# Substitutions in an antibody Fv against a winged helix-turn-helix regulator

The target was a winged helix-turn-helix transcriptional regulator from Chloroflexota.

Target sequence: MDPAILSSHDIVLNDESHEVIVRGELVHLTPIEYQLLRYLMSSPDRPVSKDTLFQNVWGYDMAGGTNLVEVAMRRLREKIEQDPSQPVYLLTVRGAGYKFNSQGVENQGAANQAA

Starting Fv, numbered sequentially along each chain: VH: QVQLQESGAELVRPGASVKLSCKASGYDFTRLQMNWVKQRPGQGLEWIGNIYPRFDFANYNQKFKDKATLTVDKSSNTAYIQLSSPTSEDSAVYYCTRRKKYDFYWGQGTTLTVSA VL: DIQLTQSPALMSASPGEKVTMTCSASSSLNDVYWYQQKPRSSPKPWIYLSSKLYSGVPARFSGSGSGTSYSLTISSMEAEDAATYYCQQANYYPSTFGGGTKLELK

In silico complex, binder last:
Amino acid sequence: MDPAILSSHDIVLNDESHEVIVRGELVHLTPIEYQLLRYLMSSPDRPVSKDTLFQNVWGYDMAGGTNLVEVAMRRLREKIEQDPSQPVYLLTVRGAGYKFNSQGVENQGAANQAA
Amino acid sequence: QVQLQESGAELVRPGASVKLSCKASGYDFTRLQMNWVKQRPGQGLEWIGNIYPRFDFANYNQKFKDKATLTVDKSSNTAYIQLSSPTSEDSAVYYCTRRKKYDFYWGQGTTLTVSA
Amino acid sequence: DIQLTQSPALMSASPGEKVTMTCSASSSLNDVYWYQQKPRSSPKPWIYLSSKLYSGVPARFSGSGSGTSYSLTISSMEAEDAATYYCQQANYYPSTFGGGTKLELK
Repeated sequence: MDPAILSSHDIVLNDESHEVIVRGELVHLTPIEYQLLRYLMSSPDRPVSKDTLFQNVWGYDMAGGTNLVEVAMRRLREKIEQDPSQPVYLLTVRGAGYKFNSQGVENQGAANQAA
Repeated sequence: QVQLQESGAELVRPGASVKLSCKASGYDFTRLQMNWVKQRPGQGLEWIGNIYPRFDFANYNQKFKDKATLTVDKSSNTAYIQLSSPTSEDSAVYYCTRRKKYDFYWGQGTTLTVSA
Repeated sequence: DIQLTQSPALMSASPGEKVTMTCSASSSLNDVYWYQQKPRSSPKPWIYLSSKLYSGVPARFSGSGSGTSYSLTISSMEAEDAATYYCQQANYYPSTFGGGTKLELK
């Protein structure tokens, strides 16, 4: 086992090189997109609030309702998800934030209602 | 043009370890994953696992975890599958298949026969 | 593991008939792949993203479906379409295949 590897199905992240392979192909992520994905993959299957994501990925507290997390999440979904409008890995949990789904695809309606 | 050249047909005795090869050309071997698939006569297709040459990291179907070992030699652009302690249930055609996003390119397969 | 169940396991069709076969998944998927395999040949990629034809696949083939239910349709059977067809989900490990539908010419 290589402790520098995070993997879930067709997503493999090497935390030593900061490289990500999705669907068998290297995917270029910006530093913010990489850290966002890494944070979510290291805390799988649990909602993480936008404020927590912002603080841990950008390194400071949110001021004044910025939407940087939403923008970064959309860009990340465009690179990770097969259909960014119907995500299966990078889920929105209404009222709670975002979640990385490490399980097989199942009843997503129930997961999205967790808030 | 992508090519996957798999090793030739093998006939082995039970218990004699066997290693099958898949030599890739026509693409950057280290950028893409290589998958291995088993097909027994009258049975469907079974995914054994895949390997990521860039990370030297393999995923295994739990069913094959104690049977198959996936390796690569990056200097020769070759992927390998080693089957431990073969039995007649391991007699099958073994395919290597390279995934690039939605494009799976399949080798021609290697027939392994494990004699009784 | 995500189980794919193909139906029917065996079917036949006369030239010109419409053929439909199904692939059901035990969990919701975004897409499936379809393969055509003839005897003594490797599986040939046929359909990806549930509905998109690979290059060289005749236009009489189509794929559809979402969630847990997917299908492959041949609008008008031709003799060369006799083969075994497999569906696959390739995104969630272990990747899994359906048991196949053998389509014979009647």

All structures and binding changes described here were computed, not measured in the lab.

## The VH loops at target Arg23 and Ile5

The first mutant, VH arginine 99 to serine with VL serine 28 to threonine, greatly weakened predicted binding. In the starting baseline, VH Arg99 lay against target Arg23, while VL Ser28 only grazed target Val105. The mutant could not be placed reliably on the target, and the two effects could not be separated.

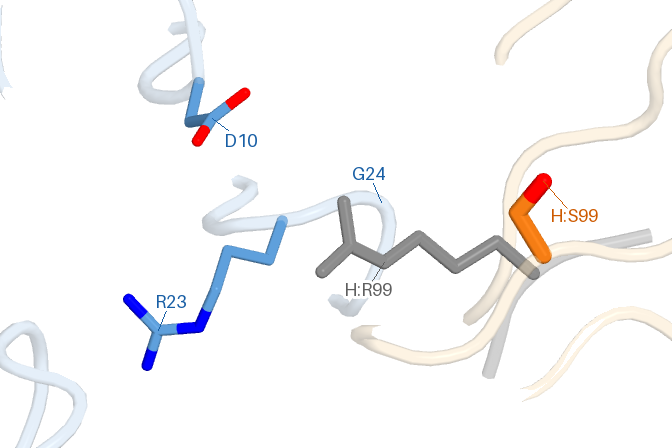
VH arginine 99 to serine, with the old side chain gray, the new one orange, and target Asp10, Arg23 and Gly24 blue. The close-ups each come from a single predicted structure, whose polar contacts are dashed; the text follows the consensus of the predictions, so the two can differ.

In CDR-H3, VH lysine 101 to valine sharply weakened modelled binding. The lysine had shared a backbone hydrogen bond with target Arg23, and no dependable binding mode remained. A β-branched valine may have disfavored the loop shape behind that bond.

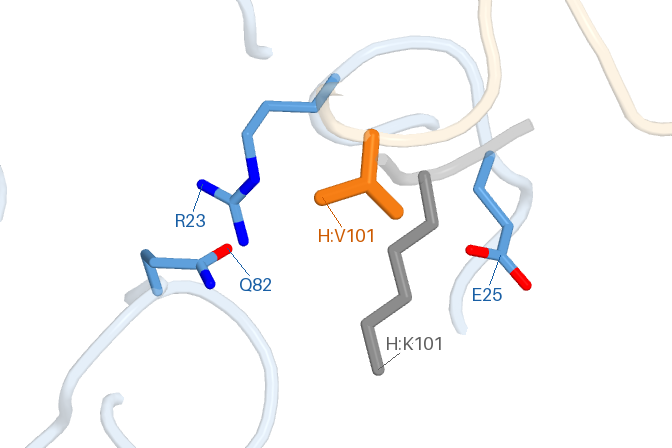
VH lysine 101 to valine, near target Arg23, Glu25 and Gln82.

With VH phenylalanine 57 to arginine, predicted binding deteriorated severely. The ring had covered target strand residues Ile5, Ser7 and Val12. The mutant's placement was uncertain, but a charge probably suited this largely nonpolar patch poorly.

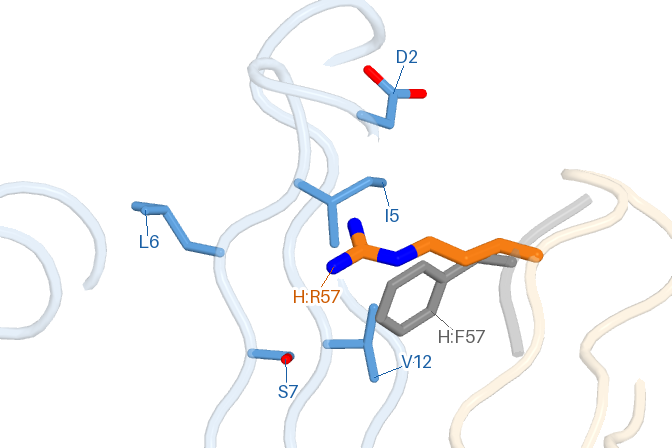
VH phenylalanine 57 to arginine, laid onto the earlier design's pose beside target Ile5, Ser7 and Val12.

The VH arginine 99 to aspartate mutant's computed grip was far looser than the baseline's. No convincing complex emerged. Aspartate was probably too short to lie along target Arg23, and nearby target Asp10 may have repelled it.

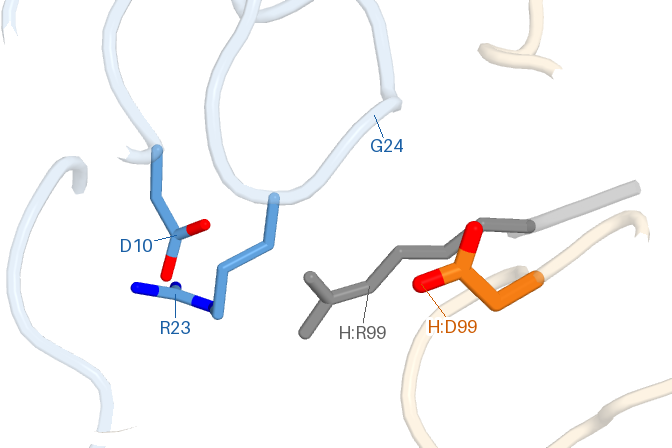
VH arginine 99 to aspartate, near target Asp10, Arg23 and Gly24.

The VH phenylalanine 57 to serine form was predicted to perform far worse than the baseline. It too lacked a reliable placement, suggesting that a small polar group could not replace the ring over target Ile5 and Val12.

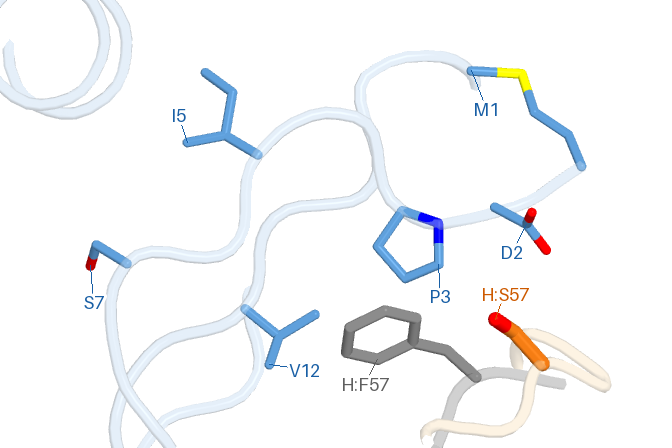
VH phenylalanine 57 to serine, beside target Ile5, Ser7 and Val12.

## The VL loops at target His9, Gln82 and Tyr89

VL tyrosine 92 to phenylalanine strengthened predicted binding and entered the baseline. The ring kept its contacts with target His9, Val88, Gly104 and Val105 and added Tyr89, although VL Asn91 lost a hydrogen bond to target Gln82. Removing the hydroxyl may have let the ring settle better among the nonpolar groups.

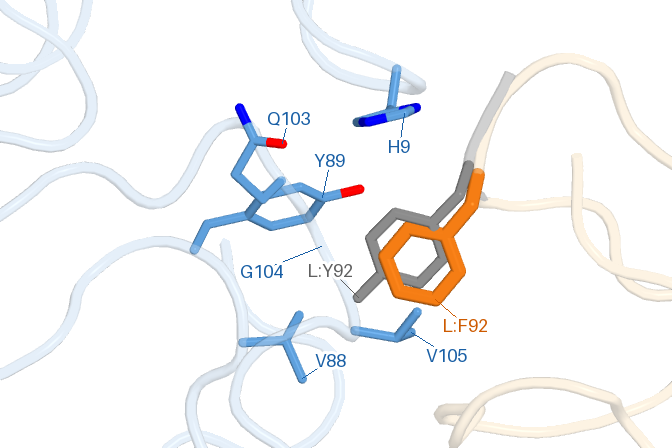
VL tyrosine 92 to phenylalanine, among target His9, Val88, Tyr89, Gly104 and Val105.

Next door in CDR-L3, VL tyrosine 93 to aspartate weakened modelled binding. The backbone hydrogen bond and packing with target His9 survived, but packing against target Asp10 disappeared, as did VL Asn91's backbone bond to that residue. A new salt bridge from VH Arg99 to target Asp10 apparently did not offset replacing a ring with a like charge.

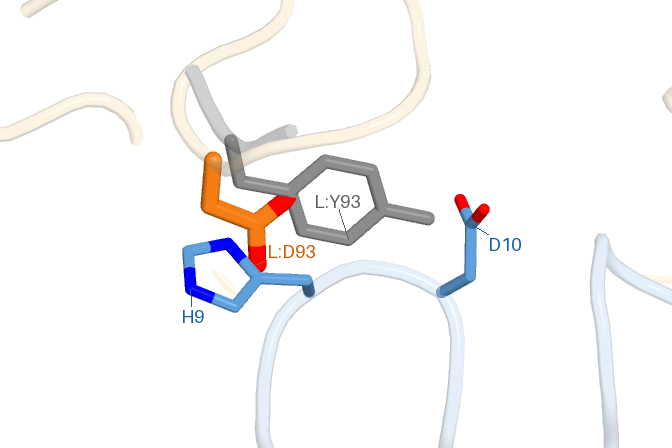
VL tyrosine 93 to aspartate, beside target His9 and Asp10.

With VL aspartate 31 to serine and VL asparagine 91 to leucine together, predicted binding improved, and both were carried forward. VL Ser31 hydrogen-bonded to target Gln82, which the baseline's aspartate had only rested against. VL Leu91 traded a backbone bond with target Asp10 for one with Tyr89 and nestled against Val88 and Tyr89. VH Arg31 lost contact with target Leu26. Either substitution could have supplied the gain.

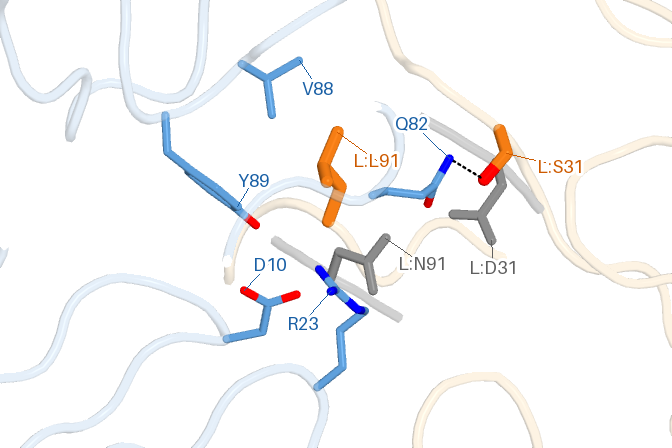
VL asparagine 91 to leucine and aspartate 31 to serine, with target Asp10, Gln82, Val88 and Tyr89.

## CDR-H2 and VL position 91

The VH phenylalanine 57 to tyrosine mutant's predicted grip was about as tight as before, so the baseline stood. The ring still covered target Ile5, Ser7 and Val12, and the hydroxyl seemed tolerated without adding anything.

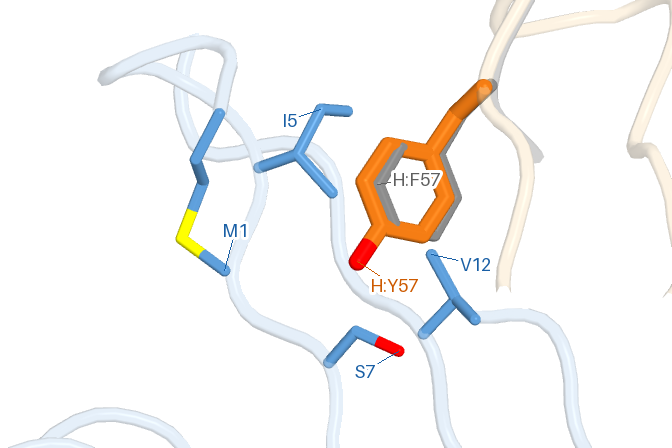
VH phenylalanine 57 to tyrosine, beside target Ile5, Ser7 and Val12.

The form combining VH arginine 54 to tyrosine with VH lysine 101 to leucine was predicted to bind far worse than the baseline. VH Arg54 had formed a salt bridge with target Glu19 and touched Leu26, while VH Lys101 had bonded to the backbone of target Arg23. The mutant had no trustworthy placement, and either substitution might have been responsible.

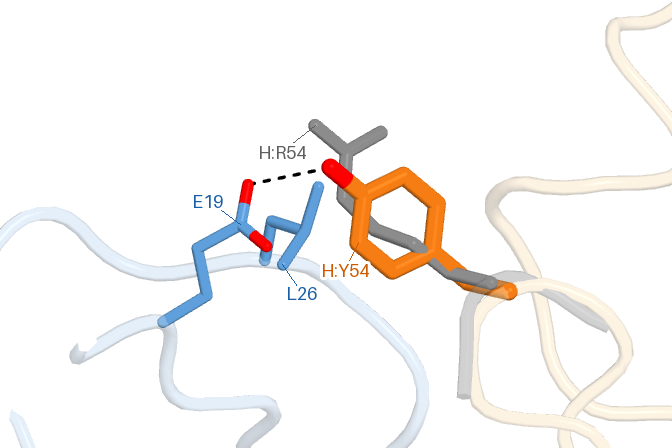
VH arginine 54 to tyrosine, near target Glu19 and Leu26.

VL serine 27 to tryptophan with VL leucine 91 to arginine weakened computed binding. The tryptophan met target Gln103, where serine had skimmed Gly104 and Val105. The arginine touched target Val88 and bonded to its backbone but gave up Tyr89, and VL Phe92 lost both residues. VH Arg31 regained target Leu26. A long, charged side chain may have disturbed the nonpolar cluster, though neither substitution was tested alone.

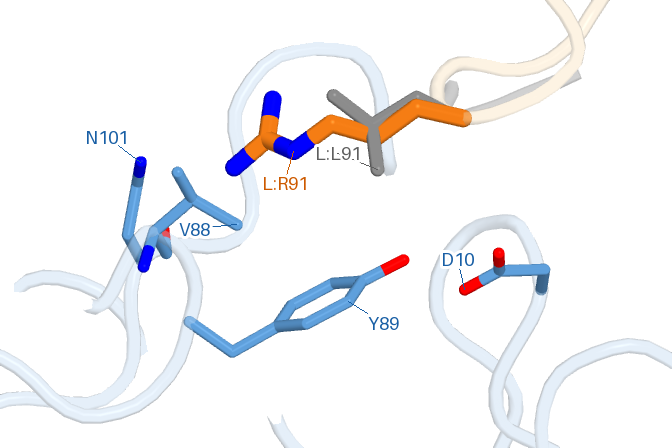
VL leucine 91 to arginine, near target Asp10, Val88, Tyr89 and Asn101.

A charge reversal, VH arginine 54 to glutamate, greatly weakened predicted binding. The salt bridge with target Glu19 gave way to two neighboring negative charges, whose repulsion was the likely cause. VH Asn59 also lost its hydrogen bond to target Ser7, and VL Leu91 its packing against target Tyr89.

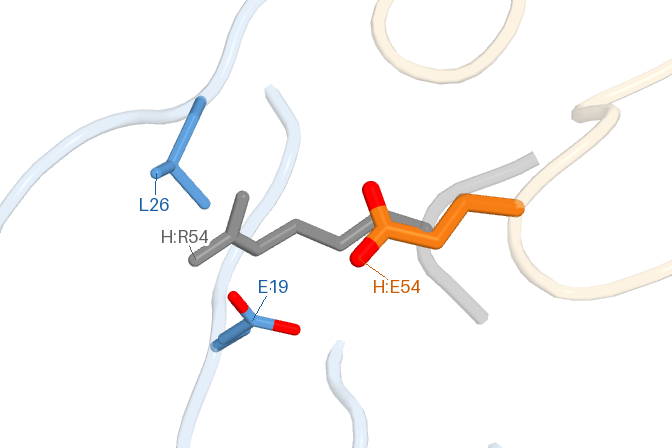
VH arginine 54 to glutamate, near target Glu19 and Leu26.

With the reversion of VL leucine 91 to asparagine, modelled binding deteriorated. The backbone bond to target Tyr89 remained, but packing against Val88 and Tyr89 vanished. New polar links, from VH Arg99 to target Asp10 and VL Asn30 to target Gln86, did not make up the difference. This isolated a benefit of leucine, plausibly its nonpolar surface.

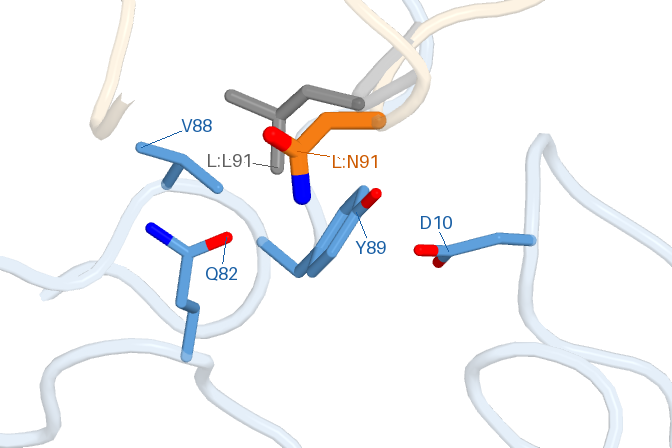
VL leucine 91 to asparagine, near target Asp10, Gln82, Val88 and Tyr89.

The VH phenylalanine 57 to methionine mutant's computed grip was looser than before. Methionine still reached target Ile5, Ser7 and Val12, but VH Asn59's bond to target Ser7 broke, and VL Leu91's packing shifted from target Tyr89 to Gln82. A flexible chain perhaps supported this patch less well than a flat ring.

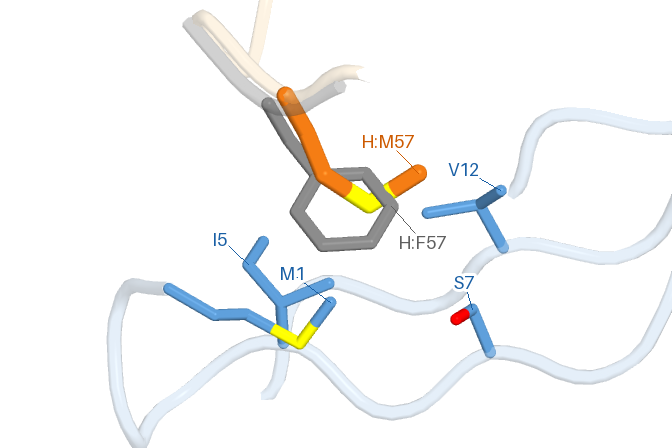
VH phenylalanine 57 to methionine, beside target Ile5, Ser7 and Val12.

## CDR-L1 and CDR-H3

The VL serine 27 to threonine form was predicted to perform on a par with the baseline and was not kept. Serine had only brushed target Gly104 and Val105. Threonine hydrogen-bonded to the latter's backbone, and the contacts did not explain why this brought no gain.

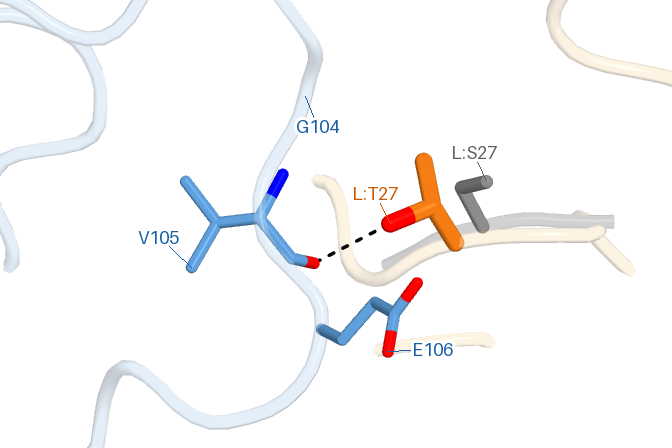
VL serine 27 to threonine, beside target Gly104, Val105 and Glu106.

VH arginine 99 to histidine weakened predicted binding. Where arginine had lain against target Arg23, histidine scarcely reached Arg23 and Gly24, probably because it was shorter. VH Asn59 again lost its bond to target Ser7.

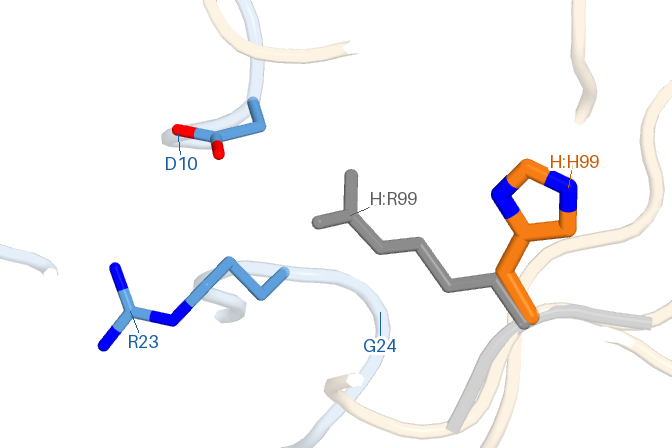
VH arginine 99 to histidine, near target Asp10, Arg23 and Gly24.

In CDR-L1, VL asparagine 30 to isoleucine strengthened modelled binding and joined the baseline. Glancing contacts with target Gln82, Gln86 and Val88 became close packing. The added nonpolar surface apparently outweighed VL Leu91's loss of packing against target Val88 and Tyr89.

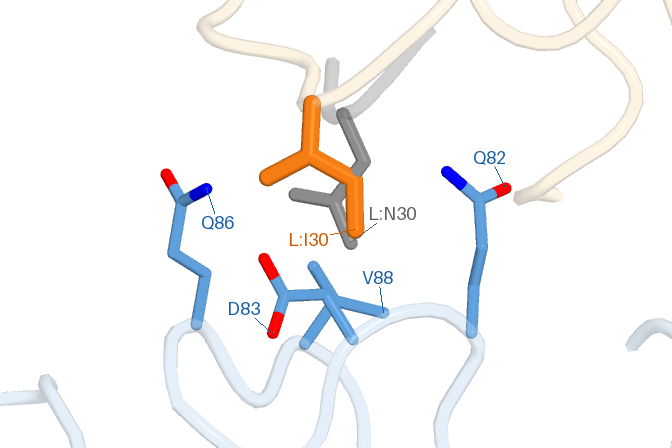
VL asparagine 30 to isoleucine, among target Gln82, Asp83, Gln86 and Val88.

## The whole interface

The best design carried VL Ile30, Ser31, Leu91 and Phe92, with VH unchanged. It was predicted to bind far better than the start, through a confidently modelled interface.

Final sequence: VH: QVQLQESGAELVRPGASVKLSCKASGYDFTRLQMNWVKQRPGQGLEWIGNIYPRFDFANYNQKFKDKATLTVDKSSNTAYIQLSSPTSEDSAVYYCTRRKKYDFYWGQGTTLTVSA VL: DIQLTQSPALMSASPGEKVTMTCSASSSLISVYWYQQKPRSSPKPWIYLSSKLYSGVPARFSGSGSGTSYSLTISSMEAEDAATYYCQQALFYPSTFGGGTKLELK

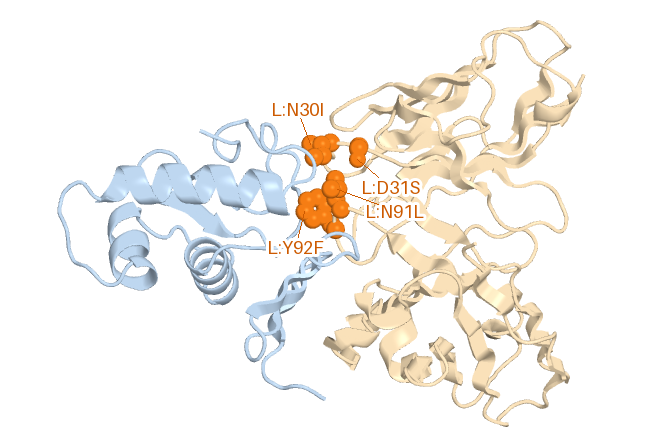
The final complex, with the target pale blue, the binder pale orange, and side chains that differ from the start as orange spheres.

On VH, the predictions favored an aromatic ring at 57 over target Ile5, Ser7 and Val12, arginine at 54 opposite target Glu19, and Arg99 and Lys101 beside target Arg23. VH Tyr52 and Phe55 also covered the target's strands but were never varied.

On VL, they favored nonpolar side chains at 30, 91 and 92, around target Val88 and Tyr89, and tyrosine at 93 against target His9 and Asp10. VL Ser31 offered a hydrogen bond to target Gln82, though its own contribution was never isolated.

They disfavored acidic residues near target Glu19 or Asp10, shorter side chains at VH 99, valine at VH 101, and nonaromatic replacements at VH 57, especially polar or charged ones.